# Side-chain changes in a nanobody against an AsnC/Lrp ligand-binding domain

The target, an AsnC/Lrp ligand-binding domain-containing transcription regulator from Pseudomonadota: MQTIFVMVKCQLGKAYDVAAAAVDKLDHVSEVYSISGQHDLMMKCTLDDDMDIGHFVTSELQLIDGITDTFTLITFNAFT

The starting binder, a 122-residue nanobody: QVQLVESGGGLVQPGGSLRLSCAASGFTISDAHLTWVRQAPGKGPEWIADINVNGKIYRDDSTKGRFTISRDNAKNTLYLQMTSLKPEDTALYYCTAIDFGGAYRGMKYDYRGPGTQVTVSS

Here is the predicted structure of the unmutated complex.
């Protein structure tokens, strides 16, 4: 399993709808947080080891209506 | 400064062809995941195709066979060759990029161009 975090900026008034759509439609989105700063949401995504990160982000996550920007954080090590 | 600038859109009759270009500056497209997306008025965005850093191509089944994604790394430009165009292909077409080559500590900014309009009507 590989983990990525995607910061998401939403159209004004759309953050709840975007978060709901991500949780309801995307099996690989495990957690969604409302955050402060330049972005509105943080999405924790858990992908299978053979999944293409870029393809998931562009073909699934970025297609949620109401998203204006994303910023993808790729992880290298889990400290457990 | 990173930029993606699309061109090559316009008005075309049904059955026609267009070649869209997405010129990238500020990063190297061979290090990026590159995508074409379209959005018709009043509709959500629709993914068309992408090409990853290893050159693997993914394509949406509904436009498979009519639309071909390619890139020219020497010109730092992504292309979408469209043939057999239909009125339902009318949309704003834009490119996106996730730059894996410029990342520090795994941070990847996801870039989007302003788009080029394609209108298919008789």
């Amino acid at each position: 399993m590989q983990t990525i975090f995607v910061m998401v900026k939403c159209q004004l008034g759309k953050a709840y709808d975007v978060a709901a759509a991500a949780v309801d439609k995307l099996d690989h989105v495990s957690e969604v947080y409302s955050i402060s700063g330049q972005h509105d949401l943080m999405m924790k995504c858990t992908l299978d080891d053979d999944m293409d990160i870029g393809h998931f982000v562009t073909s699934e996550l970025q297609l949620i209506d109401g998203i204006t920007d994303t910023f993808t954080l790729i992880t290298f090590n889990a400290f457990t | 400064q990173v930029q993606l600038v699309e061109s090559g859109g316009g008005l075309v009759q049904p059955g026609g062809s267009l070649r869209l270009s997405c010129a990238a500056s500020g990063f190297t497209i061979s290090d990026a995941h590159l995508t074409w997306v379209r959005q018709a008025p009043g509709k959500g965005p629709e993914w068309i195709a992408d090409i990853n850093v290893n050159g693997k191509i993914y394509r949406d089944d509904s436009t498979k066979g009519r639309f071909t994604i390619s890139r020219d790394n020497a010109k730092n430009t992504l292309y979408l060759q469209m043939t057999s165009l239909k009125p339902e292909d009318t949309a704003l077409y834009y490119c996106t990029a996730i730059d894996f080559g410029g990342a520090y500590r795994g941070m990847k900014y996801d870039y989007r161009g302003p788009g080029t309009q394609v209108t298919v009507s008789s």

The site combines a helical stretch of the target, I53 to L63, with a strand, D69 to T72, and the loop residues D52, D65, I74 and F76. The nanobody's CDR1, CDR2 and framework meet the helical side, while CDR3 reaches along the strand. Numbering is sequential along each chain and follows no antibody scheme. All structures and binding effects here are computed rather than measured.

## Variant 1: H33->Y and D110->T

Predicted binding with H33->Y and D110->T falls far behind that of the starting design. Binder H33 rests against target G54 and H55, while D110 hydrogen-bonds to target T70 and T72. The variant cannot be placed reliably, and either the larger ring or the lost carboxylate could be responsible.

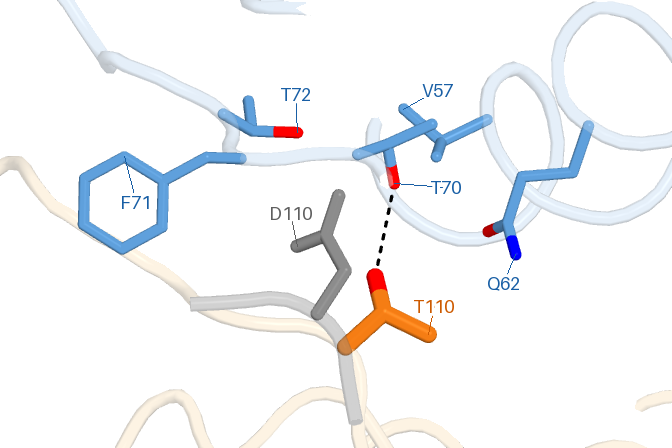
D110->T beside target T70, F71 and T72, with the old side chain gray, the new one orange and target residues blue. These views use one predicted model apiece and draw its polar contacts as dashes; some don't hold up in repeat predictions, and the text doesn't count them.

## Variant 2: N52->Q and T96->V

Swap in N52->Q and T96->V, and the nanobody ends up a much weaker binder in the model. Binder N52 hydrogen-bonds to target D52, and T96 grazes target T58 and Q62. No dependable pose emerges. A longer amide might misplace that bond, but the lost threonine hydroxyl could also matter.

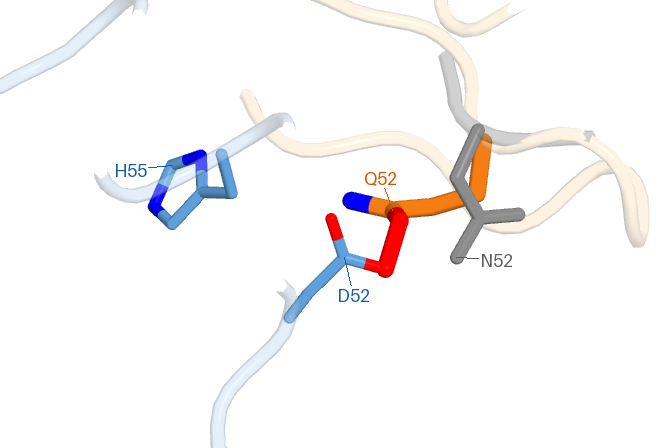
N52->Q beside target D52 and H55.

## Variant 3: Y58->P

Y58->P sends predicted binding sharply downward. This CDR2 tyrosine hydrogen-bonds to target D52 and lies against both it and target H55. The new pose is uncertain, but proline has neither the aromatic ring nor the hydroxyl, and may also distort the backbone.

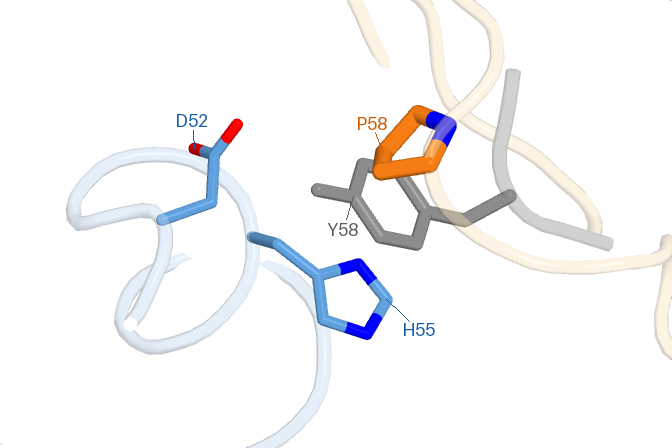
Y58->P beside target D52 and H55.

## Variant 4: D50->Y, I98->V, K108->D and D110->Q

With D50->Y, I98->V, K108->D and D110->Q in place, the nanobody is expected to bind worse. Originally, binder D50 hydrogen-bonds to target H55 and T58, I98 covers target V57 and T58, and K108 and D110 hold the strand. With both halves of the interface altered and no trustworthy pose, no single change can be blamed.

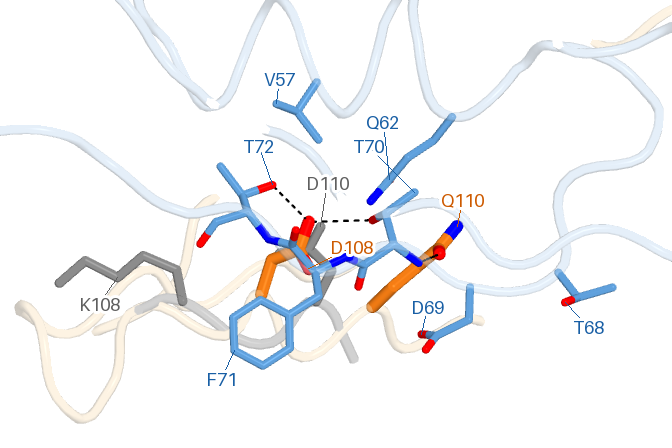
D110->Q and K108->D along target D69, T70, F71 and T72.

## Variant 5: D50->S and G106->W

The D50->S and G106->W variant is predicted to associate less readily than the starting design. Serine loses the hydrogen bonds to target H55 and T58. In CDR3, tryptophan keeps the backbone bond to target I74 and adds packing against target F76, which perhaps cannot repay the polar loss.

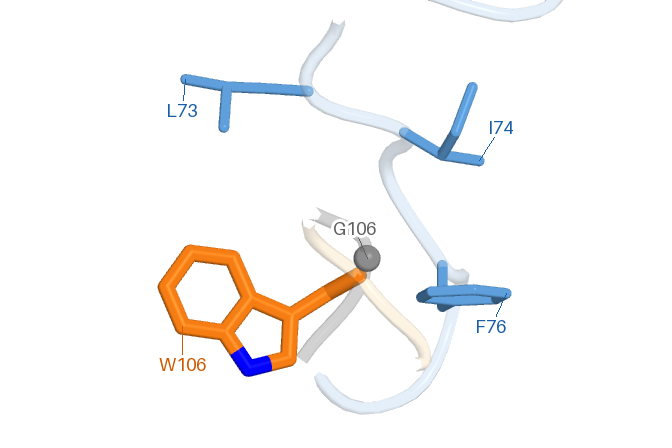
G106->W beside target L73, I74 and F76.

## Variant 6: D50->E and D110->L

Modelled with the target, the D50->E and D110->L variant appears to be a weaker binder. Glutamate still bonds to target H55 and T58, but binder Y58 loses target D52. Leucine touches target Q62 and T70 and makes a backbone bond to the latter, yet gives up aspartate's side-chain bonds. Either disturbance could explain the decline.

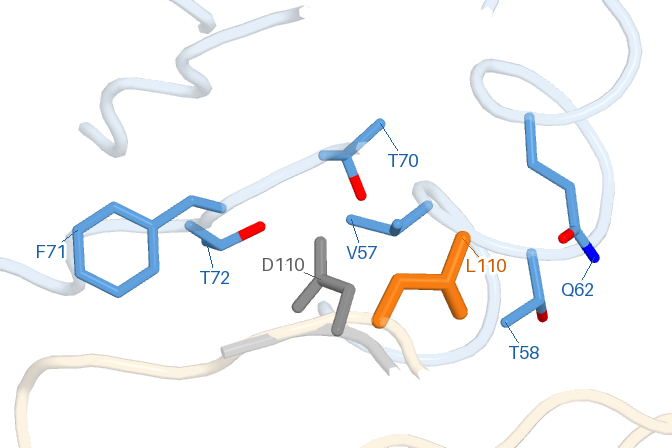
D110->L among target Q62, T70, F71 and T72.

## Variant 7: M107->E

Predicted binding with M107->E surpasses that of the starting design, so this becomes the best design so far. The CDR3 methionine lay against target F71 and L73, whereas glutamate only brushes F71. Binder F100 gains target I53, while G106 and K108 lose their backbone bonds to target I74 and T72. The loop seems to resettle, but these contacts do not explain the gain.

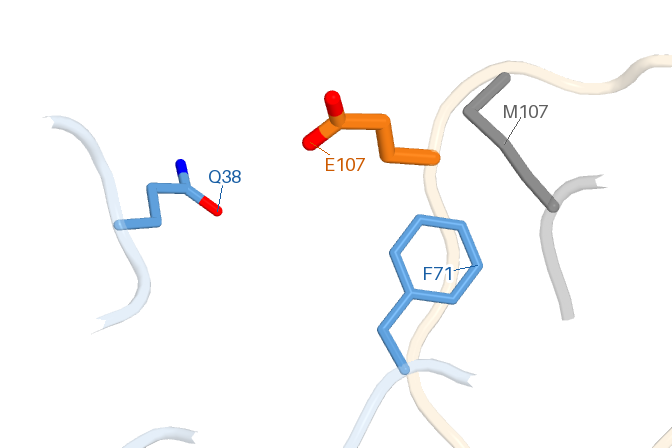
M107->E near target Q38 and F71, with the old binder laid onto the new pose.

## Variant 8: E107->I

Put in E107->I and the computed binding ends up weaker. Isoleucine restores packing against target F71 and L73, and binder K108 regains its backbone bond to target T72, while F100 leaves target I53. Both hydrophobic residues at 107 trail glutamate, suggesting that covering this patch matters less than how the loop settles. E107 stays.

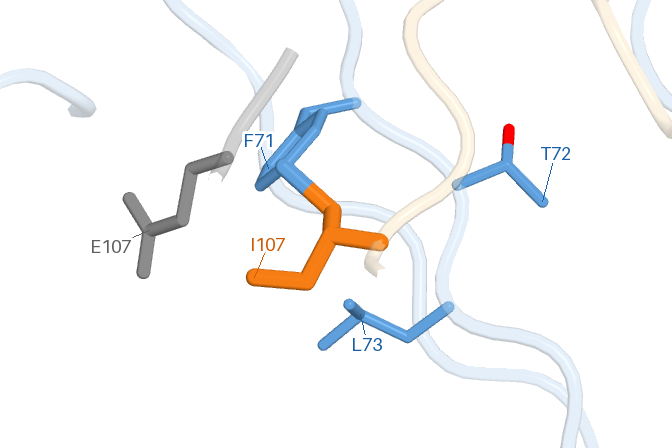
E107->I beside target F71, T72 and L73, with the old binder laid onto the new pose.

## Variant 9: H33->Y and I98->H

For H33->Y with I98->H, the predicted direction of binding is steeply downward. Binder H33 fits against target G54 and H55, bonding to the latter's backbone, and I98 contacts target V57 and T58. The new rings may crowd the helix, though no reliable pose confirms this. Both variants containing Y33 fare badly, but neither isolates it.

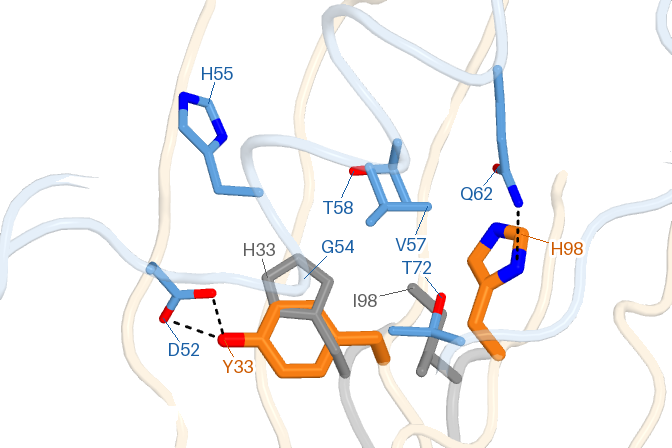
H33->Y and I98->H around target G54, H55, V57 and T58.

## Variant 10: D50->N and Y58->F

Carrying D50->N and Y58->F, the nanobody is expected to bind far worse. These conservative-looking changes remove the charge facing target H55 and T58 and the hydroxyl that can bond to target D52. The complex is too uncertain to read, but CDR2 may need its exact polar chemistry.

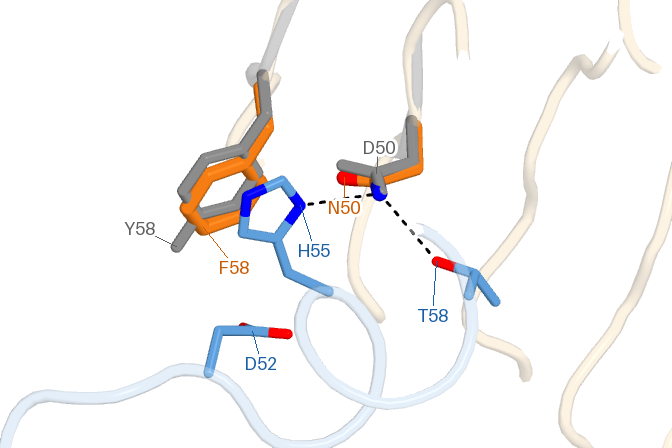
Y58->F and D50->N beside target D52, H55 and T58.

## Variant 11: V53->I and K108->L

The V53->I and K108->L variant is predicted to associate more readily than the best design so far, and both changes carry forward. Binder position 53 makes no lasting target contact with either side chain. Lysine leaned on target F71, whereas leucine lies against target T72 and I74. The backbone bonds from binder 108 to target T72 and from G106 to target I74 return, plausibly securing CDR3.

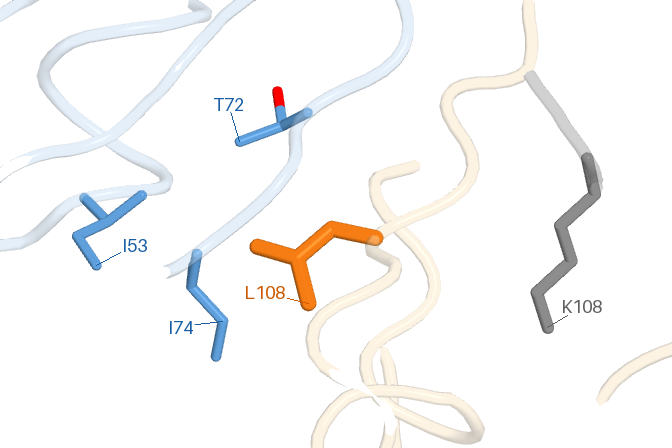
K108->L near target I53, T72 and I74, with the old binder laid onto the new pose.

## Variant 12: L108->K

In the modelled complex, L108->K appears to weaken binding. Lysine only skims target F71 and T72, and leucine's packing and both restored backbone bonds disappear. Because binder I53 remains, this isolates a benefit of leucine in this version of the loop, and L108 is retained.

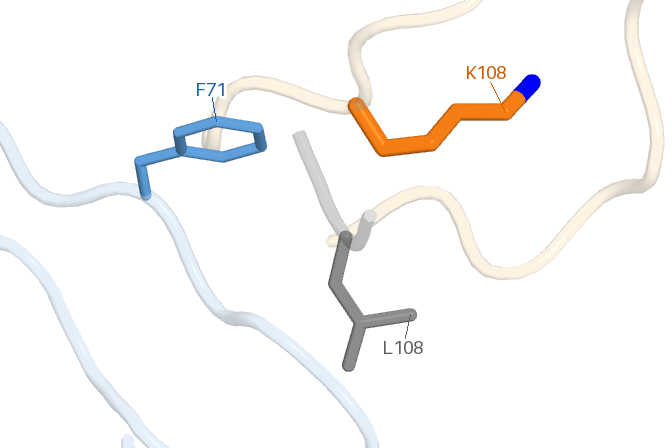
L108->K near target F71, with the old binder laid onto the new pose.

## Variant 13: F100->Y, Y104->E, L108->K and Y109->P

Computed binding with F100->Y, Y104->E, L108->K and Y109->P exceeds that of the best design so far, and all four carry forward. Where binder F100 grazed target G54, tyrosine bonds to its backbone and contacts target I74. Position 104 only brushes target F76, before and after.

Binder K108 trades leucine's contacts for a salt bridge to target D69 and packing against target F71. P109 keeps the contact with target F71 and adds T72. Proline may shape the loop so that lysine reaches its partner, but its contribution is not isolated.

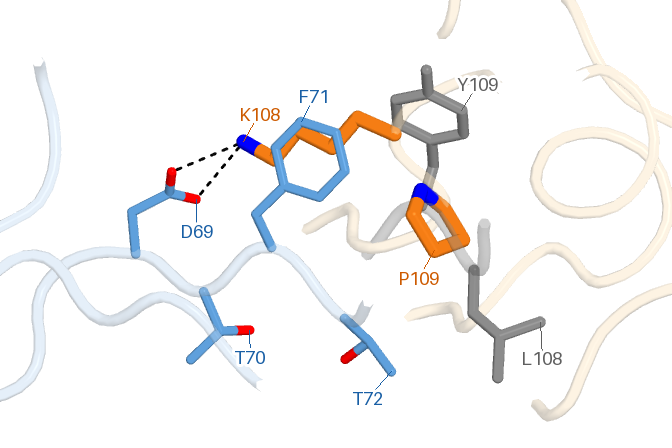
L108->K and Y109->P along target D69 to T72, with the old binder laid onto the new pose.

## Variant 14: K108->L

Swap K108->L into this loop and the predicted binding ends up weaker. Leucine recovers its backbone bond to target T72 and its packing against target T72 and I74. However, the salt bridge goes, binder Y100 loses target I74, and P109 loses target T72. The preference is opposite to that in variant 12, so it apparently depends on the surrounding CDR3 residues. K108 stays.

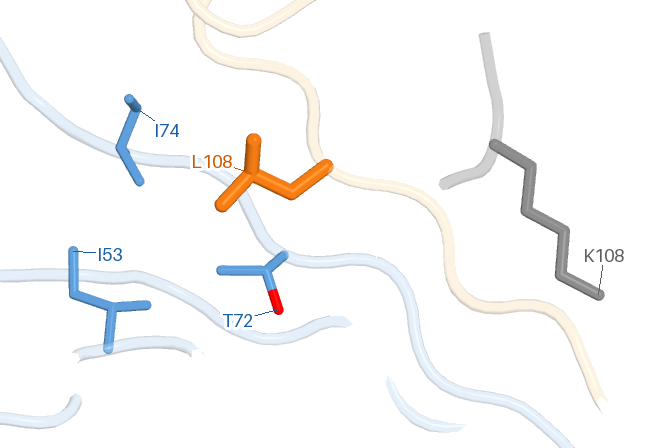
K108->L near target I53, T72 and I74, with the old binder laid onto the new pose.

## Variant 15: T96->H

T96->H moves predicted binding downward. Threonine scarcely reaches target T58 and Q62. Histidine gains a hydrogen bond to Q62, but binder I98 loses its packing against target T58. The larger side chain may cost its neighbour more than the new bond returns, and T96 is kept.

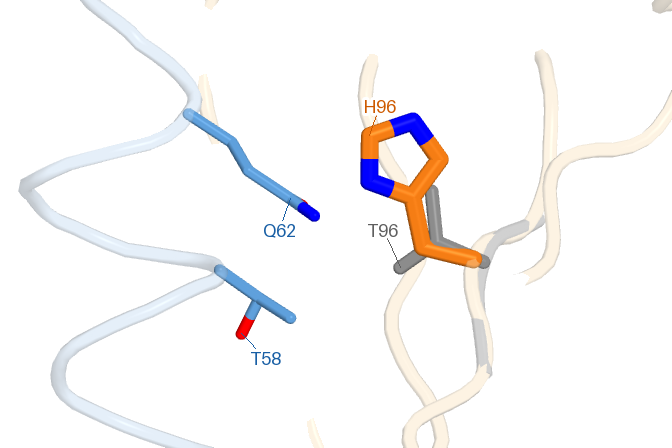
T96->H beside target T58 and Q62.

## Variant 16: D110->N

With D110->N in place, the nanobody is expected to bind far worse. Aspartate hydrogen-bonds to target T70 and to both the side chain and backbone of target T72. Asparagine bonds to target Q62 and T70 but releases T72, and binder K108 loses its salt bridge. The two residues are nearly the same size, which points to the carboxylate, with its charge and paired acceptor oxygens, as the important feature.

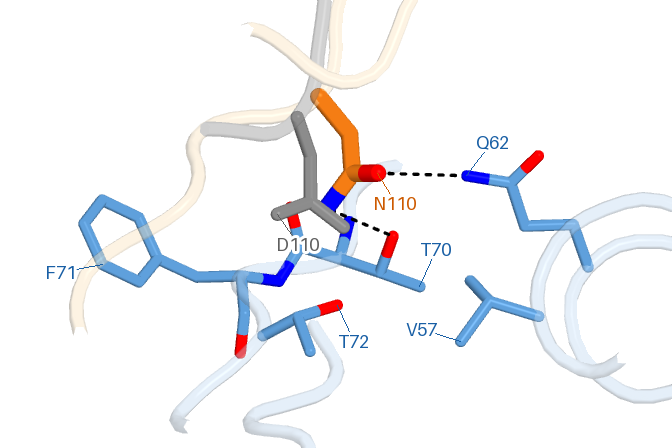
D110->N among target Q62, T70, F71 and T72.

## The final design

The best design overall is variant 13, predicted to bind far better than the start. It carries V53->I, F100->Y, Y104->E, M107->E and Y109->P, with position 108 back at its original lysine.

Its sequence: QVQLVESGGGLVQPGGSLRLSCAASGFTISDAHLTWVRQAPGKGPEWIADININGKIYRDDSTKGRFTISRDNAKNTLYLQMTSLKPEDTALYYCTAIDYGGAERGEKPDYRGPGTQVTVSS

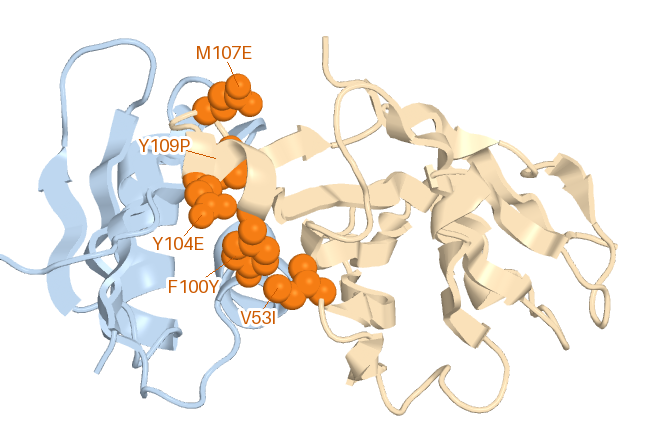
The final complex, with the target pale blue, the binder pale orange and side chains that differ from the start as orange spheres.

## What this target wants from a binder

Along the target's strand, the predictions favor aspartate at binder position 110, bonded to target T70 and T72. They prefer glutamate to methionine or isoleucine at 107, despite its sparser contacts. Position 108 depends on context: leucine suits the earlier loop, while lysine, reaching target D69, is preferred alongside binder Y100, E104 and P109.

On the helical side, they favor keeping binder H33, D50, N52 and Y58 as polar partners for target D52, H55 and T58, although only Y58 is changed alone. A small residue at binder 96 and a hydrophobic one at 98 appear to suit the surface around target T58. Binder T35, P45 and W47 also contact the helix but are untested.

The predictions argue against proline at binder 58, histidine at 96 and a neutral amide at 110. They also caution against adding a contact at the expense of those its neighbours already make.